The target is LptC, the periplasmic protein of the LPS export ABC transporter.

Target sequence: MYKILIIMLTLFAVGCARTGNIATPNPDEVSEITYNLNTDQNMRTWHFVNDDLTLRYSERDLNGRLISSNVRKVSPNDFNWLVTQFEDINYTKLQTRSKVVNSGFIGSQRSAAVAPETISIENLGGTYTFQKKGNIRFPPQLEKITQQIPTVFR

Starting nanobody, numbered sequentially along the chain: QVQLVESGGGSVQAGGSLRLSCAASGTTSSIKVMGWFRQAPGKEREGVAALLTSSGRAYYADSVKGRFTVSLDNAKNTVYLQMNSLKPEDTALYYCAAAREIPLFFSLPEGYDYWGQGTQVTVSA

Structure prediction before any mutation:
């Protein structure tokens, strides 16, 4: 009974009525989201951090030198909105790793020297990373989210 | 194509209530998000509330949380904004907005495809 009550409080009741102190961590709480979009001209990174509610953008040339960076504050409600979109597609259950290509495909990957487009979601349970590599694509539901990320810095 | 028509604006004393309506017509089955924005003179348009049409889940700006409630009447394709405990700083032109794809951030106007003409809300001290 007591163990069930604690679980029920952390899952159903306590999250709604708490005073802000975390007595029981939510293992699925997203702490960071990182999106890397690389082209033949630059490497671009968007980094969303829950702890300080920031969106950090950086752009690097192909040698890794920083060209520009920017920081923007994001409201708690907008950050939660973004996290909810990942939760709604059940991101922890999606295939999180690039598929292993067959040996012939691996041996011909000259373009593998270019860092792949990636999105990573970090929560208390770990980091969930998706990569576009060769013929591997993001799941369609994830693609719809990632396509919008570059529009937030203009 | 979607058309949005707001109504229900007006003048009210501080502490009063108003209910805004936004009637949607056209290809409304394609709409995934309905939102409310407001713009006071000399300020940028800011997000007030948003609602996912699939689940009815609602999100609010901190400045209105607990005072405003957004809801959807699917039968009428109408979104409501119930505004309680109104304050003079709530004075603004209120806009209904709709998106075919879920915007990255609900409070930013980027990503919203359709906009109404706005309805004025004025709150006197």

All structures and binding outcomes described here are computed, and none has been measured.

## Design 1: Y59 in CDR2

The substitution Y to W at position 59 is strongly disfavored by the calculation relative to the starting nanobody, which remains the current lead. The binder's Y59 rests against target W81 and T84 and forms a hydrogen bond with T84. Tryptophan keeps an aromatic surface, but it is larger and lacks the hydroxyl, so it may fit this stretch of helix poorly. The variant has no reliably predicted binding geometry, so this explanation is inferred from the old contacts.

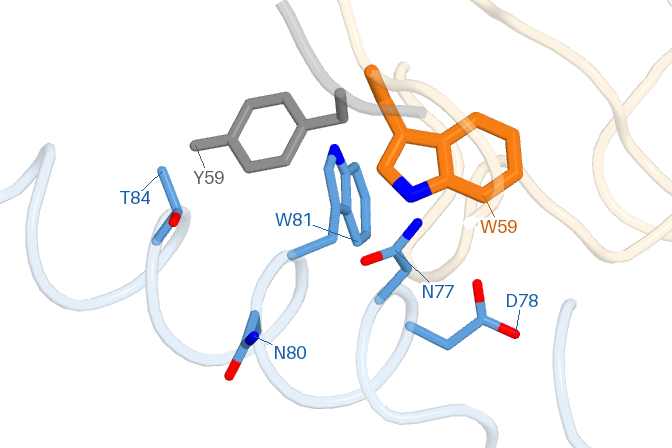
Y to W at position 59 near target N77, N80, W81 and T84, with the old side chain in gray, the new one in orange and target residues in blue. The close-ups each come from a single predicted structure, whose polar contacts are dashed; the text counts only contacts that most of the models share.

## Design 2: F106 in CDR3

For F to Y at position 106, the predicted effect is strongly negative. Binder F106 lies against target N77, D78 and W81, and its backbone hydrogen bonds to D78. Tyrosine adds only a hydroxyl, yet the nanobody can no longer be placed with confidence. There may be no room or bonding partner for a polar group at the tip of the ring.

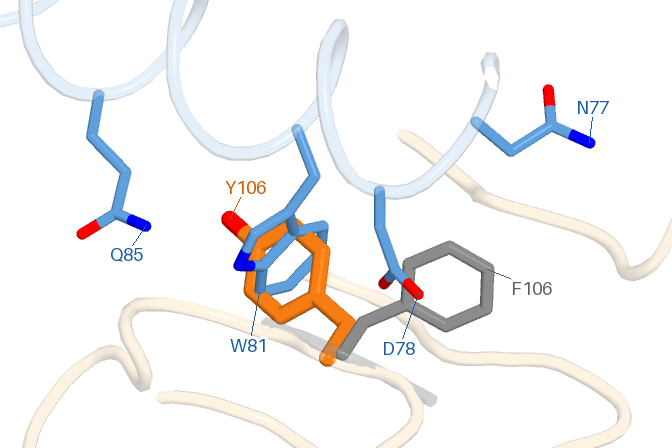
F to Y at position 106, overlaid on the lead's pose beside target N77, D78 and W81.

## Design 3: K32 in CDR1

Changing K to N at position 32 is computed to be highly unfavorable. Binder K32 sits close to target K144, so a neutral side chain might be expected to relieve repulsion between the positive charges. Instead, no dependable complex emerges, and the contacts do not explain why.

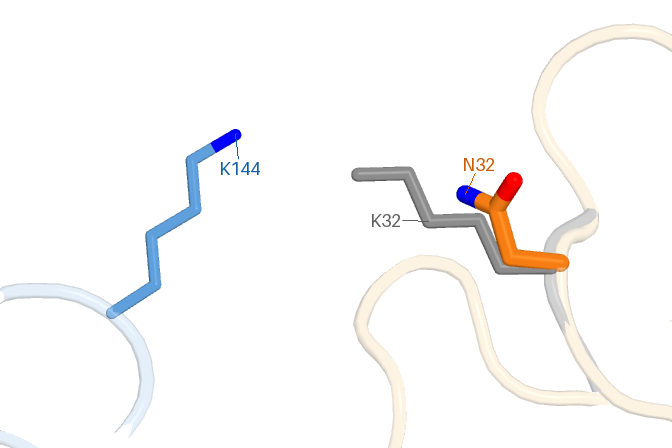
K to N at position 32, overlaid on the lead's pose beside target K144.

## Design 4: S107 in CDR3

The substitution S to D at position 107 has a large negative predicted effect. Binder S107 hydrogen bonds to target D78 through its side chain and its backbone. The new geometry is uncertain, but aspartate would replace a hydrogen bond donor with a negative charge next to an acidic residue, a likely source of repulsion.

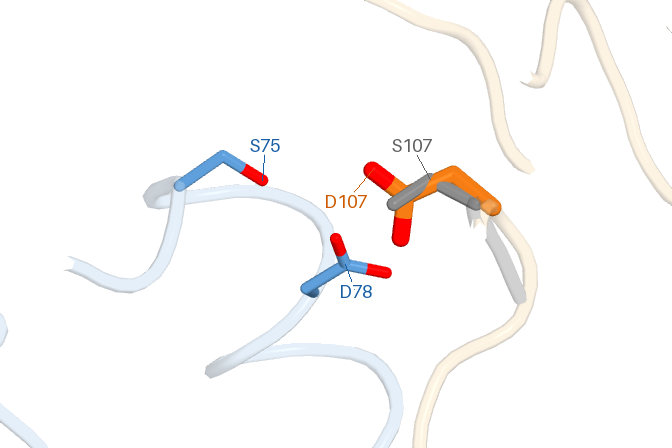
S to D at position 107, overlaid on the lead's pose beside target S75 and D78.

## Design 5: Glycine at 107

Changing S to G at position 107 is also strongly disfavored by the calculation, and the variant has no trustworthy placement. Glycine carries no charge, so repulsion cannot be the whole explanation at this position. It can still offer a backbone hydrogen bond to target D78, but it lacks the hydroxyl and may make the loop more flexible.

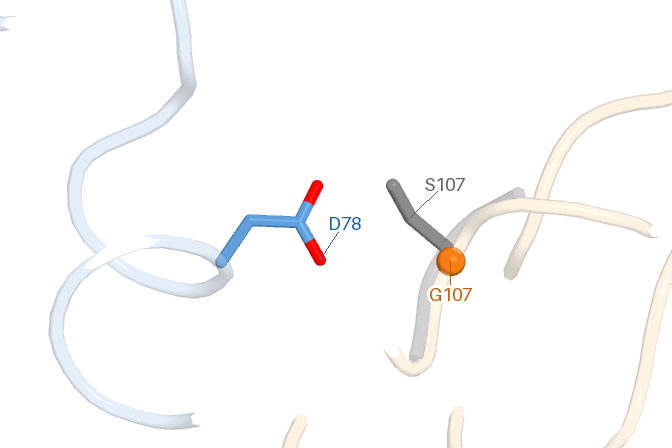
S to G at position 107, overlaid on the lead's pose beside target D78.

## Design 6: P103 in CDR3

With P to Y at position 103, the predicted effect is sharply negative. The backbone of binder P103 hydrogen bonds to target W81 and Q85, and the proline ring plausibly holds it in a suitable shape. Tyrosine removes that constraint and adds considerable bulk. The variant's structure is too uncertain to tell which matters more.

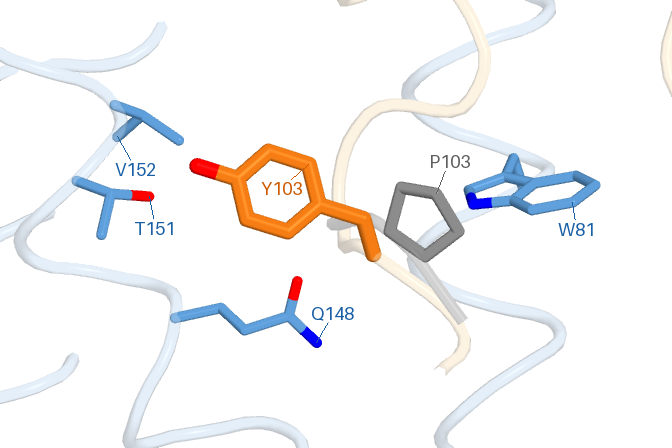
P to Y at position 103, overlaid on the lead's pose beside target W81, Q148 and V152.

## Design 7: Leucine at 106

The substitution F to L at position 106 is computed to be very unfavorable and yields no convincing complex. Leucine preserves hydrophobic character but gives up the flat ring that meets target N77, D78 and W81. Together with the tyrosine result, this suggests that the site needs a particular shape as well as a nonpolar surface.

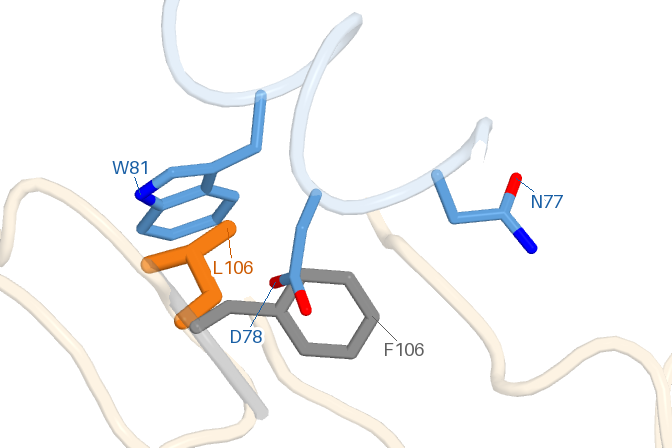
F to L at position 106, overlaid on the lead's pose beside target N77, D78 and W81.

## Design 8: Aspartate at 59

Changing Y to D at position 59 is heavily disfavored by the calculation, leaving the binding mode unresolved. Aspartate can accept hydrogen bonds, but it is short and charged, and is unlikely to cover target W81 and T84 as tyrosine does. Since a larger and a smaller residue both fare poorly, tyrosine's combination of ring, reach and hydroxyl appears to matter.

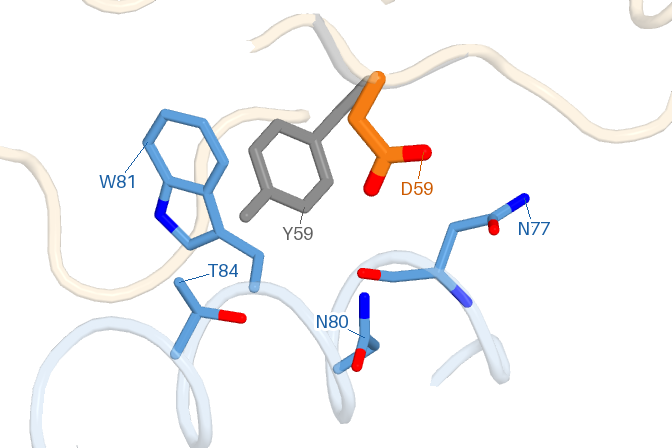
Y to D at position 59, overlaid on the lead's pose beside target N80, W81 and T84.

## Design 9: Asparagine at 107

For S to N at position 107, the predicted effect is strongly negative, again without a reliable geometry. Asparagine could in principle donate a hydrogen bond to target D78, but its amide is bulkier and extends farther than serine's hydroxyl. The aspartate, glycine and asparagine results all fit a need for a small, precisely placed donor.

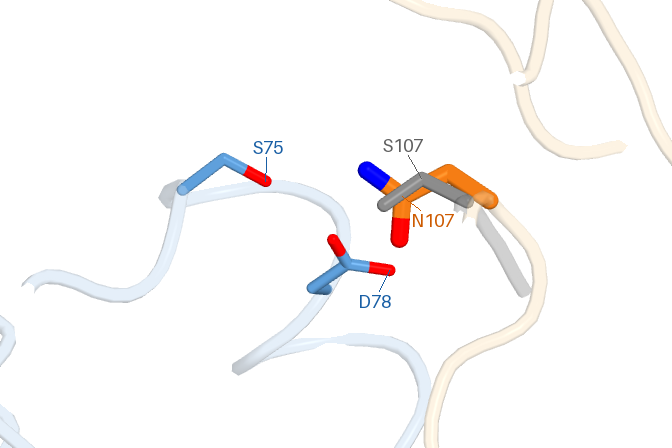
S to N at position 107, overlaid on the lead's pose beside target S75 and D78.

## Design 10: L52 in CDR2

The substitution L to F at position 52 is favored by the calculation, and this design becomes the current lead. Both side chains contact target W81, but phenylalanine offers a broader aromatic surface that may suit the indole ring better.

Elsewhere, binder Y59 gains contact with target N80, and binder L104 with target F48. The binder's backbone loses hydrogen bonds from I102 to target Q148 and from L104 to target Q85 and Q148. The improved packing may outweigh these losses.

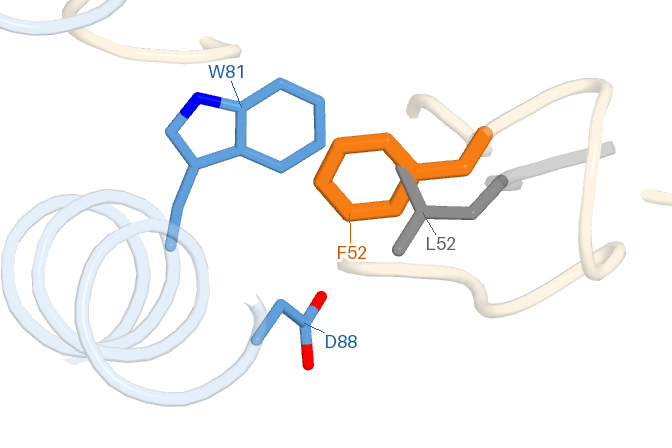
L to F at position 52, with target W81 and D88.

## Design 11: V33 in CDR1

Changing V to T at position 33 is computed to be favorable, so T33 joins F52 in the current lead. Threonine has nearly the same branched shape as valine, with a hydroxyl in place of a methyl group, and it retains the contact with target W81.

The new contacts appear at other positions: binder F52 now also reaches target T84 and Q85, and binder P103 settles against target W81. The benefit may therefore come from closer seating around the helix. No hydrogen bond to the target is seen for the new hydroxyl.

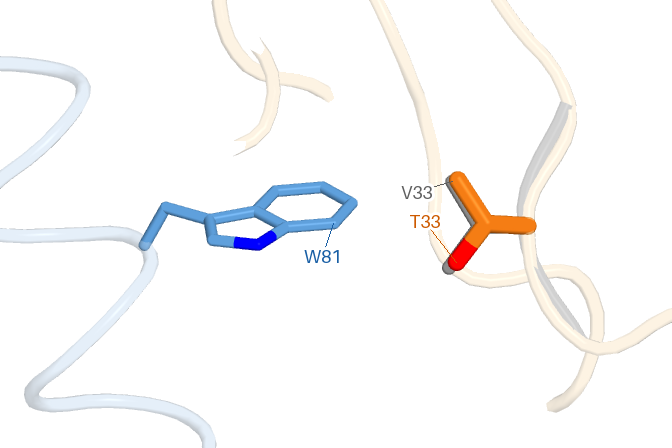
V to T at position 33 beside target W81, with the earlier binder overlaid on the new pose.

## Design 12: L104 in CDR3

With L to A at position 104, the predicted effect is strongly negative. In the current lead, binder L104 nestles among target L82, Q148, I149 and V152, linking two helical segments. The variant cannot be positioned reliably, but alanine's lone methyl group would probably leave this largely hydrophobic space unfilled.

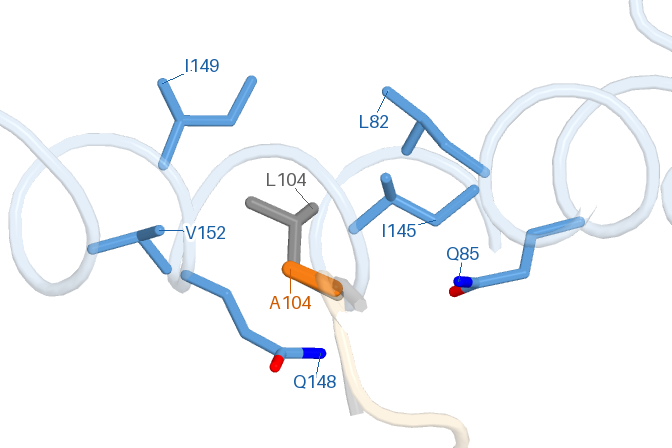
L to A at position 104, overlaid on the lead's pose beside target L82, Q148, I149 and V152.

## Design 13: I102 in CDR3

The substitution I to P at position 102 has a positive predicted effect and is carried into the current lead with T33 and F52. Binder I102 touches target W81 and Q85. Proline gives up the W81 contact, keeps the one with Q85 and restores the backbone hydrogen bond to target Q148. The neighboring binder residue E101 also comes to rest against target K144.

Consecutive prolines at 102 and 103 restrict the backbone and may hold CDR3 in a shape that fits the target. That could compensate for the smaller side chain.

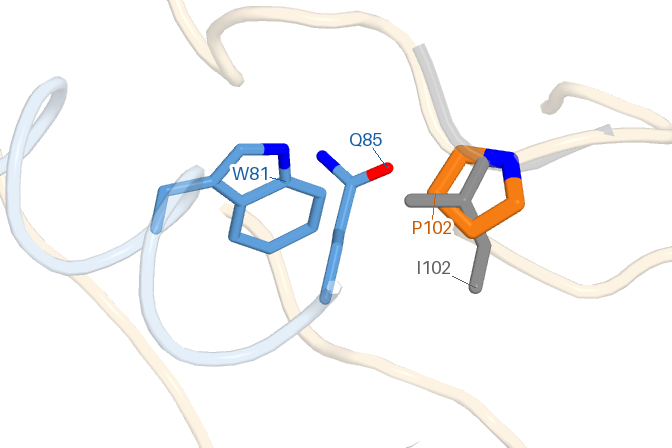
I to P at position 102, with target W81 and Q85.

## Design 14: F105 in CDR3

Changing F to I at position 105 is disfavored by the calculation, and the current lead stands. Binder F105 occupies a mostly hydrophobic pocket formed by target F48, V74, D78, L82 and F153. Isoleucine keeps only the contact with D78, apparently lacking the reach to meet the nonpolar walls.

The losses extend beyond the pocket. Binder D62 no longer hydrogen bonds to target N77, binder P103 loses its packing against target W81, and the backbone of binder F106 loses its hydrogen bond to target D78.

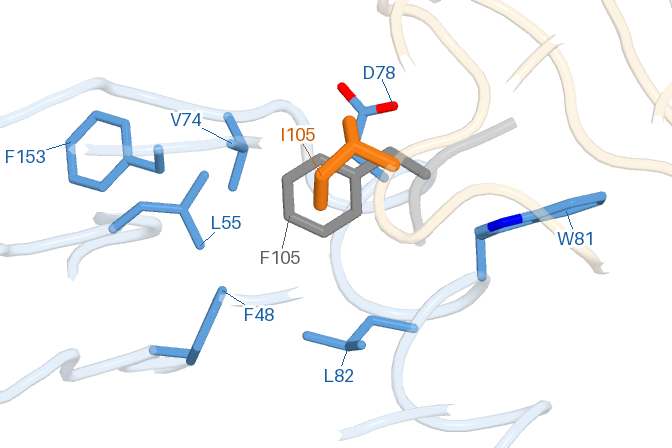
F to I at position 105, with target F48, V74, D78, L82 and F153.

## Design 15: Leucine at 106 in a new background

The substitution F to L at position 106, now made alongside T33, F52 and P102, is again computed to be highly unfavorable. This time the new contacts can be examined. Leucine keeps the backbone hydrogen bond to target D78 and still touches W81, but it no longer lies against N77 or D78.

Binder T33 and A50 also lose contact with target W81, and binder F52 with target T84. Gains between binder P102 and target W81, and between binder F105 and target V152, do not compensate. The phenyl ring at 106 seems to help seat the surrounding loops.

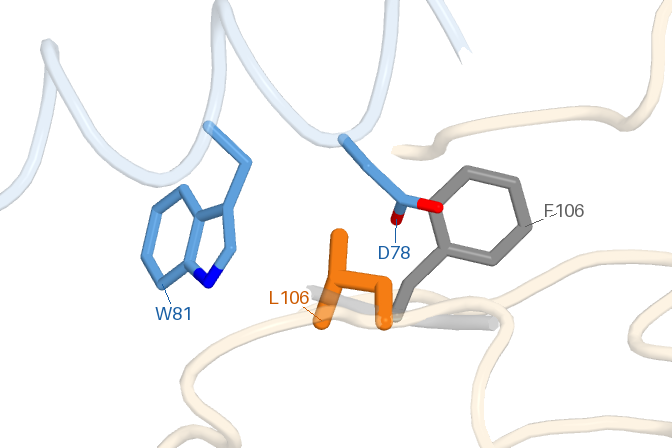
F to L at position 106 beside target D78 and W81, with the earlier binder overlaid on the new pose.

## Design 16: Threonine at 106

For F to T at position 106, the predicted effect is strongly negative, and no credible binding arrangement is found. Small, polar threonine is unlikely to span target N77, D78 and W81. The tyrosine, leucine and threonine results together point to a close fit for an unsubstituted phenyl ring.

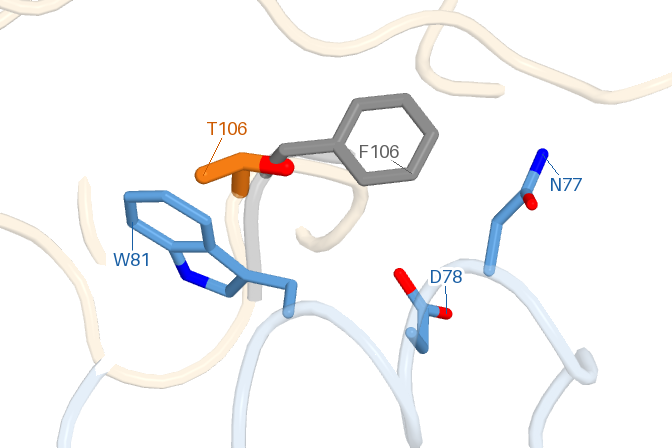
F to T at position 106, with target N77, D78 and W81.

## Design 17: A50 in CDR2

Changing A to L at position 50 is strongly disfavored by the calculation. Alanine and leucine both contact target W81. With leucine, binder Y59 gains packing against target T84, while binder D62 loses its hydrogen bond to target N77. These modest changes do not fully explain so large an effect, though leucine may crowd a space that alanine already fills.

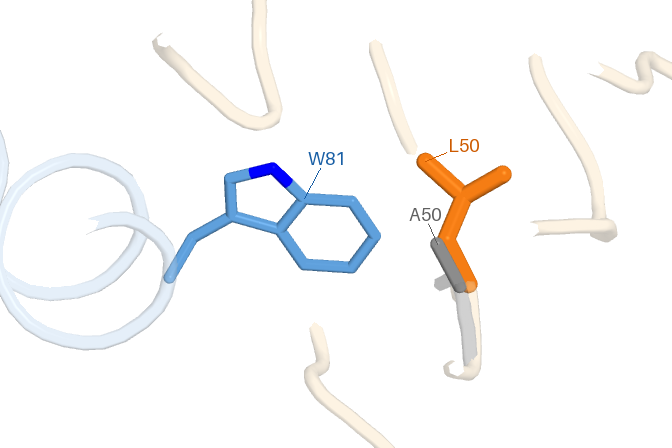
A to L at position 50 beside target W81, with the earlier binder overlaid on the new pose.

## The resulting nanobody

The best design overall is design 13, which combines V to T at position 33, L to F at position 52 and I to P at position 102. The calculation strongly favors it over the starting nanobody, and its interface is predicted with confidence.

Final sequence: QVQLVESGGGSVQAGGSLRLSCAASGTTSSIKTMGWFRQAPGKEREGVAALFTSSGRAYYADSVKGRFTVSLDNAKNTVYLQMNSLKPEDTALYYCAAAREPPLFFSLPEGYDYWGQGTQVTVSA

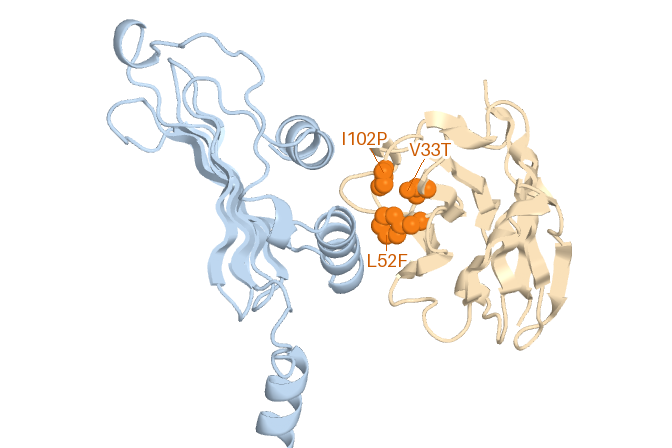
The whole final complex, with the target in pale blue, the binder in pale orange and the side chains that differ from the start as orange spheres.

## What LptC asks of a binder

The predictions favor a binder that closely surrounds target W81 and its helix. On the binder, this means a small alanine at 50, threonine over valine at 33, phenylalanine over leucine at 52, and a tyrosine at 59 that also hydrogen bonds to target T84.

In CDR3, they favor prolines at 102 and 103, whose backbone groups engage target Q148, W81 and Q85, followed by large nonpolar side chains. Binder L104 fills the space by target L82 and I149, F105 reaches the pocket lined by target F48, V74 and F153, and F106 lies across target N77, D78 and W81. Serine at 107 supplies a compact donor for target D78. The final model also has salt bridges from binder R57 to target E87 and from binder E101 to target K144, although no substitution tests them.

The calculation disfavors smaller side chains at 104 through 106, a hydroxyl on the ring at 106, added bulk at 50 or 103, and every replacement tried at 59 and 107. It also favors lysine over asparagine at 32 despite the nearby positive charge, so an apparent repulsion is not by itself a sufficient reason to replace a residue.